# Substitutions in a nanobody against a carboxymuconolactone decarboxylase-like protein

The target is a bacterial carboxymuconolactone decarboxylase-like domain-containing protein: MKDYFDNMDVIEENLKYFTTNHEEVYKAYERYGKLVHESGPLDQKICWLIKIALSTASQYPFALRTHILKALKSGCSKEEIEHAIMLVAPTAGFPKTMEGILILRKVMEEVG

The starting nanobody, numbered sequentially along its chain, is: EVQLVESGGGLVQAGGSLRLSCVASGIGALLYDVAWYRQPPGNERDWVATIRLKKPTYADSVKGRFTVSRDNAKNTLYLQMNSLEPEDTATYYCWDLIDPIWGQGTLVTVSS

In silico complex, binder last:
């Protein structure tokens, strides 16, 4: 299996660089994301499941991994997350869905 | 949200050991990807170690001497520091990579 998460220490350093050198921009970005999540009647679990489907369809493995972890923090089950990924297939294609399932399986093996 | 509190710092002689703790609390206080950083007096924060789910990585300067681990049941990250040197003197911080927040820090002083 291809390791989609090679160079994670480089990603961490880049995050530290950005949050340190562009702190106000990062805070605004975080606040914007929070406001979007809170702007309507959907609870946080549903918001993260929608974002999981979006990142699966967009083929952003790093974002998908982060969204899965955020969903787990919000109380989503593996089963709920997997269903959100499966919904991608009829709309955005089976290969993207298979990539998403593989990433979910890898994350769940490592969480446990 | 999630809050991080470091503890376990103190004064130790060179060659000694300390175990630092980082406790996560609050709504959604689950530790998945977390790092240890340290800030020597008058210097920038330097990366020490990261644990991403089950995979730890270390700065070259601490490899073989420091071990990072996690107890998910207690939402606690540990940094075991052995063979301490005066150059390890710093305030040690934990940092949540999924919800980027810093703890308040715990001071480690290594005397020669």
């Amino acid at each position: 299996m291809k390791d989609y998460f090679d160079n994670m220490d480089v990603i961490e350093e880049n995050l530290k660089y950005f949050t340190t050198n562009h702190e106000e921009v990062y805070k605004a970005y975080e606040r914007y994301g929070k406001l979007v999540h809170e702007s309507g009647p959907l609870d946080q679990k549903i918001c993260w499941l929608i974002k999981i489907a979006l990142s699966t369809a967009s083929q952003y493995p790093f974002a998908l991994r982060t969204h899965i972890l955020k969903a787990l923090k919000s109380g989503c089950s593996k089963e709920e997350i997997e269903h959100a990924i499966m919904l991608v297939a009829p709309t955005a294609g089976f290969p993207k869905t298979m990539e998403g399932i593989l990433i979910l399986r890898k994350v769940m093996e490592e969480v446990g | 949200e999630v809050q991080l509190v470091e503890s376990g710092g103190g004064l130790v002689q060179a060659g000694g050991s300390l175990r630092l703790s980082c406790v996560a609390s609050g709504i959604g206080a689950l530790l998945y990807d977390v790092a240890w950083y340290r800030q020597p007096p008058g210097n920038e924060r330097d990366w020490v170690a990261t644990i991403r789910l089950k995979k730890p990585t270390y700065a070259d300067s601490v490899k073989g001497r420091f071990t990072v681990s996690r107890d998910n049941a207690k939402n606690t990250l540990y940094l075991q520091m052995n063979s301490l040197e005066p150059e390890d003197t710093a305030t040690y911080y934990c940092w949540d990579l999924i919800d980027p927040i810093w703890g308040q820090g715990t001071l480690v002083t290594v005397s020669s």

All structures and binding outcomes here are computed predictions, not measurements.

1. Predicted engagement of the target by the L97F variant intensifies, and it becomes the parent. In CDR3, Phe97 rests against target Glu12, as leucine did. Elsewhere, binder Gly28 gains a backbone hydrogen bond to target Lys73, while hydrogen bonds to target Glu12 and Lys16 disappear. These exchanges do not clearly explain the gain.

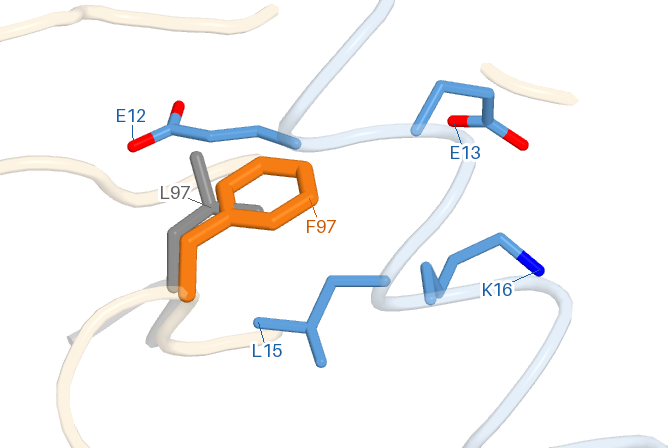
L97F, with the old side chain in gray, the new one in orange, and target Glu12, Glu13, Leu15 and Lys16 in blue. Only one of the repeated predictions is pictured each time, with dashes for its possible hydrogen bonds; only those that persist from model to model count as bonds in the text.

2. The modeled interface after K55R/I98L is plausibly more stable, and both substitutions are kept. In CDR2, Lys55 had no persistent partner, whereas Arg55 forms salt bridges with target Asp3 and Glu110, lies against target Phe5 and hydrogen-bonds to its backbone, despite the nearby positive charge of target Lys106. In CDR3, Leu98 preserves isoleucine's contacts with target Leu69, Lys70 and Lys73. Arginine's broad guanidinium group seems suited to this acidic patch, but the pose also shifts, and neither substitution is tested alone.

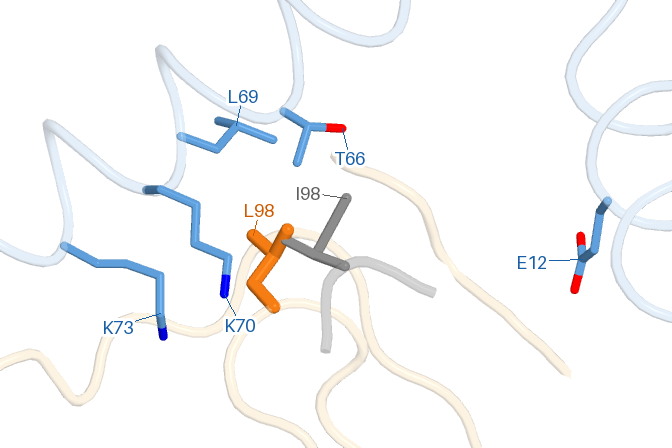
I98L beside target Thr66, Leu69, Lys70 and Lys73.

3. Predicted affinity following R55H turns out about unchanged, so the parent stays. His55 touches and hydrogen-bonds to target Glu110, giving up arginine's salt bridges and its hold on target Phe5. A polar contact with Glu110 may be enough here.

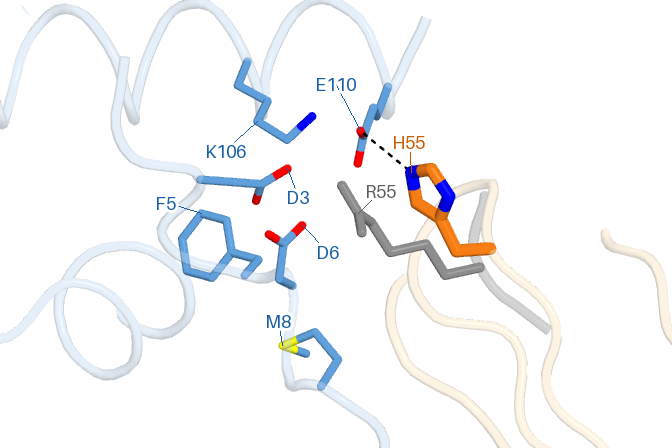
R55H with target Asp3, Phe5, Lys106 and Glu110.

4. Computed engagement by the Y32D variant wanes sharply, and it is dropped. In the parent, Tyr32 of CDR1 nestles among target Leu69, Leu72, Lys73 and Val111; with aspartate, the nanobody cannot be placed reliably. A short, charged side chain probably cannot cover this largely nonpolar patch and is costly to bury there.

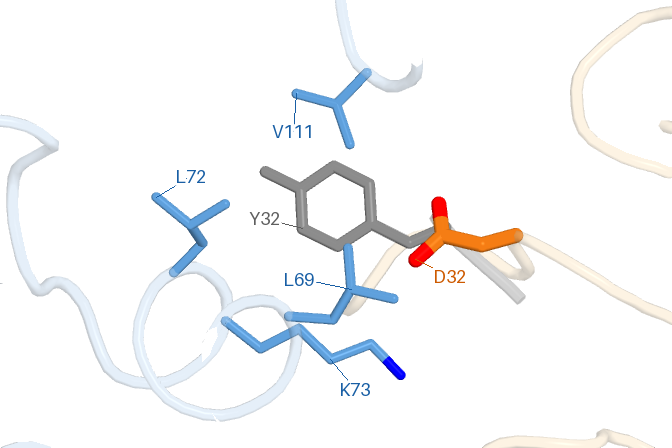
Y32D among target Leu69, Leu72, Lys73 and Val111.

5. After R55K/L98V, the modeled interface is plausibly less stable, and the parent is retained. Lys55 loses arginine's contacts with target Asp3, Phe5 and Glu110, while Val98 keeps leucine's partners with a smaller side chain. Binder Leu53 also slips off target Leu69. The loss at position 55 is an appealing explanation, though valine may contribute.

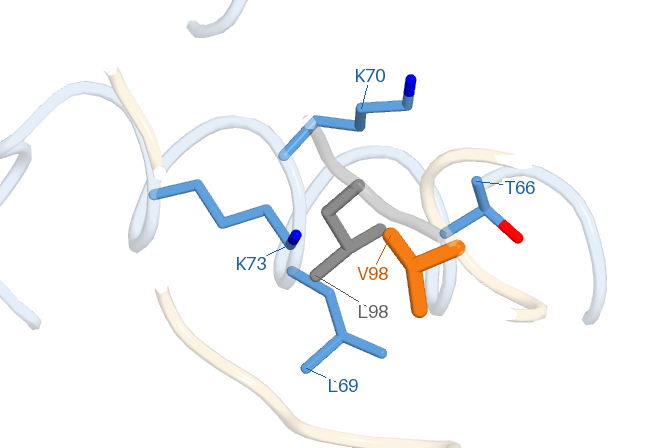
L98V beside target Thr66, Leu69, Lys70 and Lys73.

6. Expected affinity following R52E/L53V is far lower, and neither substitution is kept. In the parent's CDR2, Arg52 touches target Met8, and Leu53 lies across target Arg65, Leu69, Glu110 and Val111. The variant has no dependable binding geometry. Glu52 might be repelled by nearby target Glu12, and Val53 might be too short for its patch, but the effects cannot be separated.

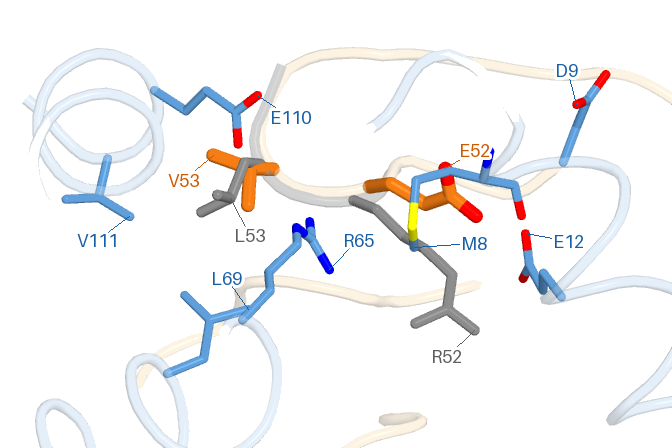
R52E/L53V with target Met8, Glu12, Arg65, Leu69, Glu110 and Val111.

7. With D33N/D96Q, predicted engagement falls steeply, and the parent stands. Binder Asp33 in CDR1 and Asp96 in CDR3 form salt bridges with target Arg65 and Lys73, respectively. With neutral amides in their place, the model settles on no convincing arrangement, suggesting that at least one of these charges anchors the nanobody.

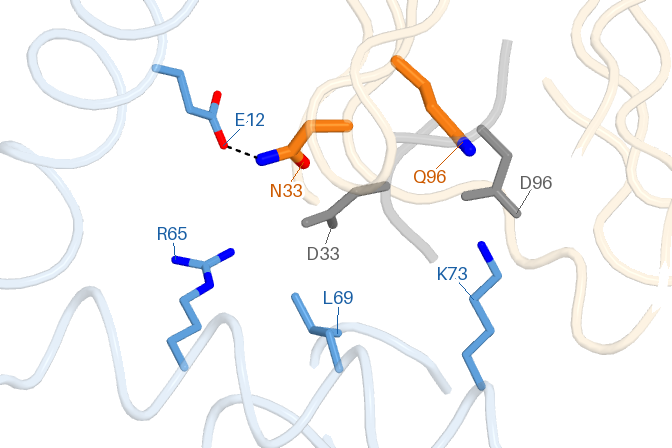
D33N/D96Q with target Glu12, Arg65, Leu69 and Lys73.

8. The modeled interface after L30W/K54I is plausibly as stable as before, and the parent remains. Trp30 in CDR1 keeps the backbone hydrogen bond to target Lys73 but loses leucine's packing against it. Ile54 in CDR2 leans on target Glu110, as lysine did. Neither original side chain seems essential.

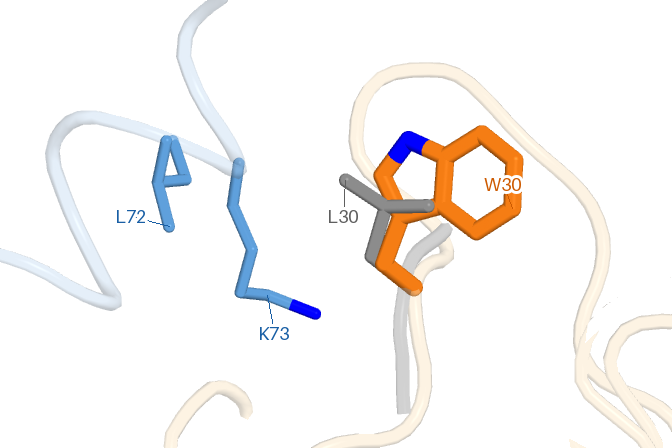
L30W near target Leu72 and Lys73.

9. Predicted affinity following R55H/D96I turns out much lower, and the variant is discarded. No trustworthy complex emerges. Since R55H alone is tolerated in this same parent, D96I is the likely cause: isoleucine removes the salt bridge to target Lys73 and offers its charged tip only hydrocarbon.

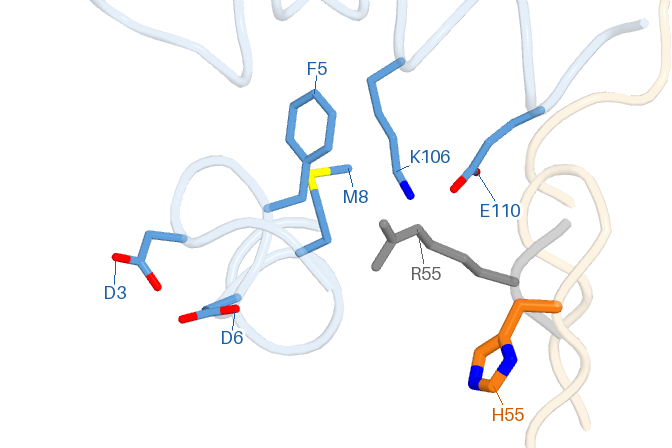
R55H near target Asp3, Phe5, Asp6 and Glu110.

10. Computed engagement by the L30P/P100K variant strengthens, making it the parent. Pro30 retains the backbone hydrogen bond to target Lys73, without leucine's packing. In CDR3, where Pro100 had no lasting contact, Lys100 hydrogen-bonds to target Tyr26 and lies along target Glu30, forming a salt bridge with it. Binder framework Arg70 also gains a hydrogen bond to the backbone of target Val111. Lysine's reach and charge could explain the gain, although moving prolines may also reshape both loops.

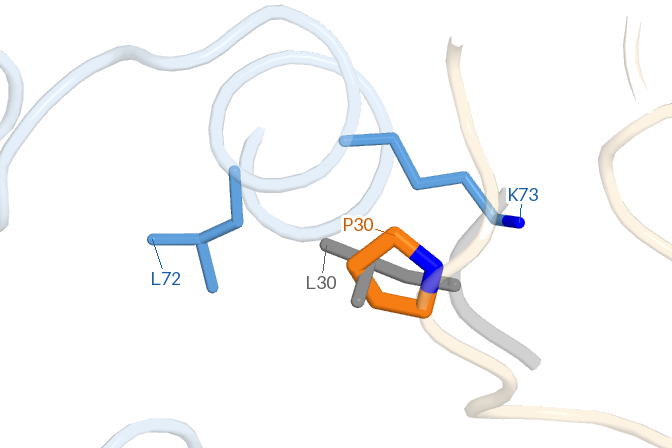
L30P near target Leu72 and Lys73.

11. After T57K, the modeled interface is about equally stable, and the substitution is not kept. Thr57 in CDR2 only grazes target Asp9, whereas Lys57 forms salt bridges with target Asp9 and Glu12. These pairs may merely repay the cost of shedding water and ordering a flexible side chain.

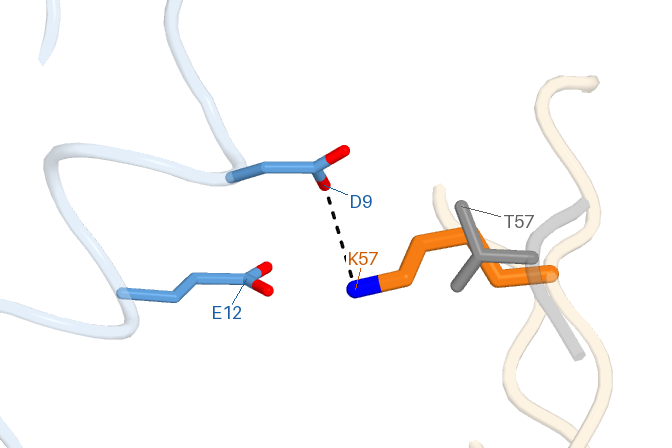
T57K with target Asp9 and Glu12.

12. Expected affinity following P30G/L53G is lower, so the parent stays. Gly30 still makes the backbone hydrogen bond to target Lys73. Leu53 spanned target Arg65, Leu69, Val107, Glu110 and Val111, but Gly53 only brushes Arg65 and Glu110, and binder Arg70 loses its hydrogen bond. Lost nonpolar packing is a likely cause, perhaps compounded by the flexibility of both glycines.

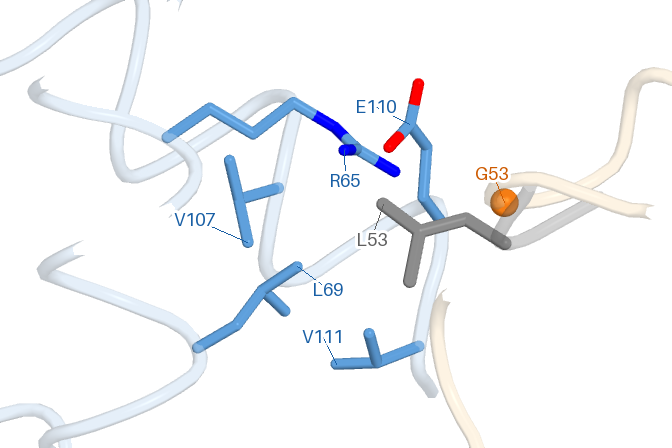
L53G among target Arg65, Leu69, Val107, Glu110 and Val111.

13. Predicted engagement by the F97L variant persists essentially unchanged, and the parent keeps phenylalanine. By now binder Phe97 scarcely reaches target Glu12, and Leu97 has no consistent contact. The advantage of the ring in variant 1 may have depended on the earlier pose.

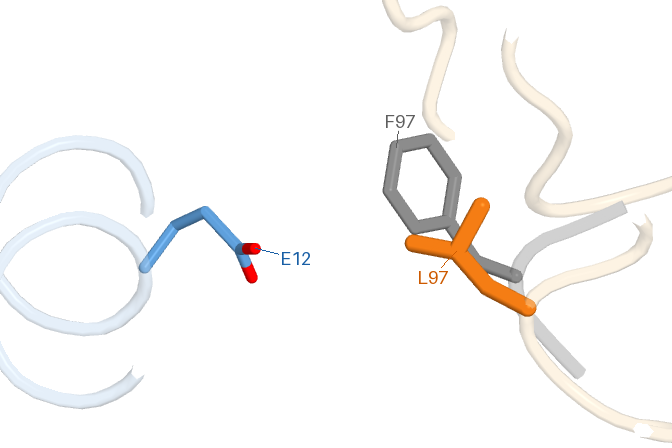
F97L near target Glu12.

14. The modeled interface after R52L is plausibly as stable as that of the parent, which is retained. Binder Arg52 currently touches target Met8 and forms a salt bridge with target Glu12; Leu52 keeps only the Met8 contact. The charge therefore appears dispensable when a sizable aliphatic side chain remains.

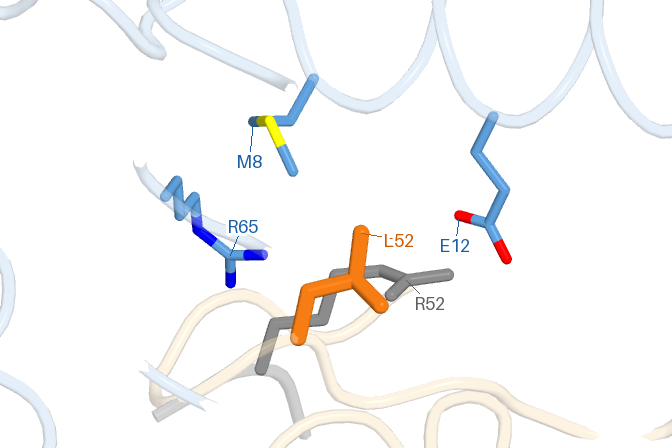
R52L with target Met8, Glu12 and Arg65.

15. Computed affinity following R52T/D96E turns out lower, and both are dropped. Thr52 still touches target Met8 but lacks the bridge to target Glu12. Glu96 keeps the salt bridge to target Lys73, while binder Asp99 stops packing against that lysine. Because R52L tolerates losing the Glu12 bridge, threonine's smaller size or glutamate's extra length is the likelier problem.

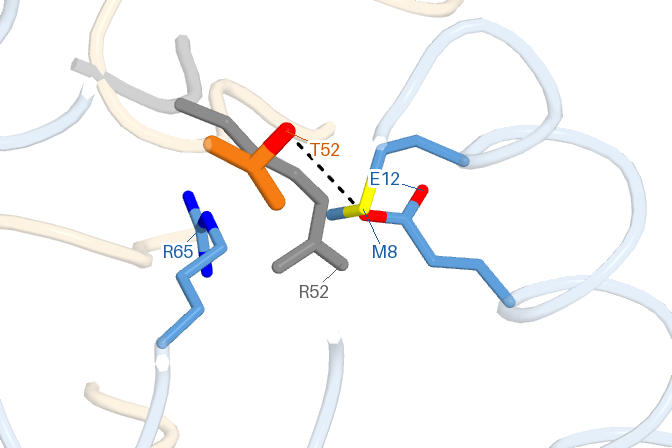
R52T with target Met8, Glu12 and Arg65.

16. With G28L/Y32V, predicted engagement weakens greatly, and the parent stands. In CDR1, Leu28 loses glycine's backbone hydrogen bond to target Lys73 and only skims the surface. Val32 keeps target Leu69 and Val111 and picks up Glu110, but lets go of Leu72 and Lys73. Binder Pro30 also loses its bond to Lys73, and binder Leu53 parts from Leu69 and Val111. CDR1 seems to be unseated, whether by added bulk at position 28, the missing ring at 32, or both.

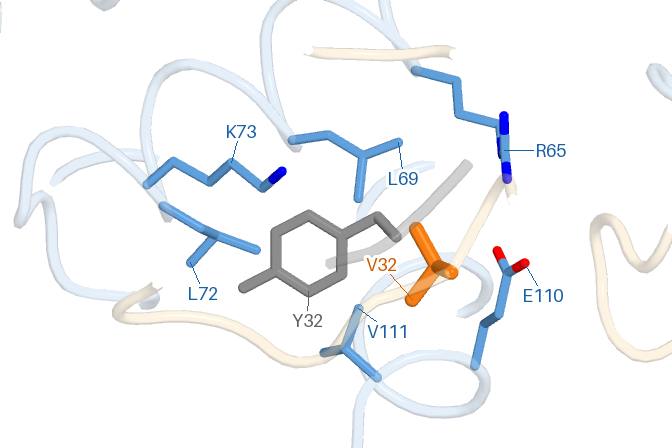
Y32V among target Leu69, Leu72, Lys73, Glu110 and Val111.

The best design is variant 10, which carries L30P/K55R/L97F/I98L/P100K, has a confidently modeled interface and is predicted to bind far better than the starting nanobody: EVQLVESGGGLVQAGGSLRLSCVASGIGAPLYDVAWYRQPPGNERDWVATIRLKRPTYADSVKGRFTVSRDNAKNTLYLQMNSLEPEDTATYYCWDFLDKIWGQGTLVTVSS

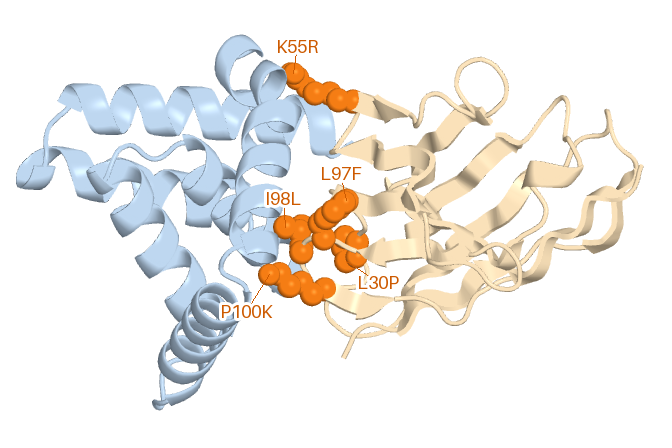
The whole final complex, with the target in pale blue, the binder in pale orange and side chains that differ from the start as orange spheres.

The predictions favor a binder built around target Lys73 and the nonpolar patch at target Leu69, Leu72 and Val111. Binder Tyr32 and Leu53 cover that patch with a large aromatic and an aliphatic side chain, with Leu98 alongside. Binder Asp33, Asp96 and Asp99 meet the positive charges of target Arg65, Lys70 and Lys73, while the backbone at binder positions 28 and 30 hydrogen-bonds to Lys73.

At the edges, the favored designs place long basic side chains against acidic ones: binder Arg55 by target Glu110, where histidine also serves, and binder Lys100 by target Glu30. Binder positions 30, 54, 57 and 97 tolerate some change in the parents tested, and 52 accepts arginine or leucine against target Met8. An extra salt bridge does not by itself ensure better predicted binding.

The clearest things to avoid are aspartate at binder position 32 and losing the charge at 96. Shrinking 32, 53 or 98, enlarging 28, lengthening 96, neutralizing 33, returning 55 to lysine, and putting glutamate or threonine at 52 also look unfavorable, though that evidence comes only from paired substitutions.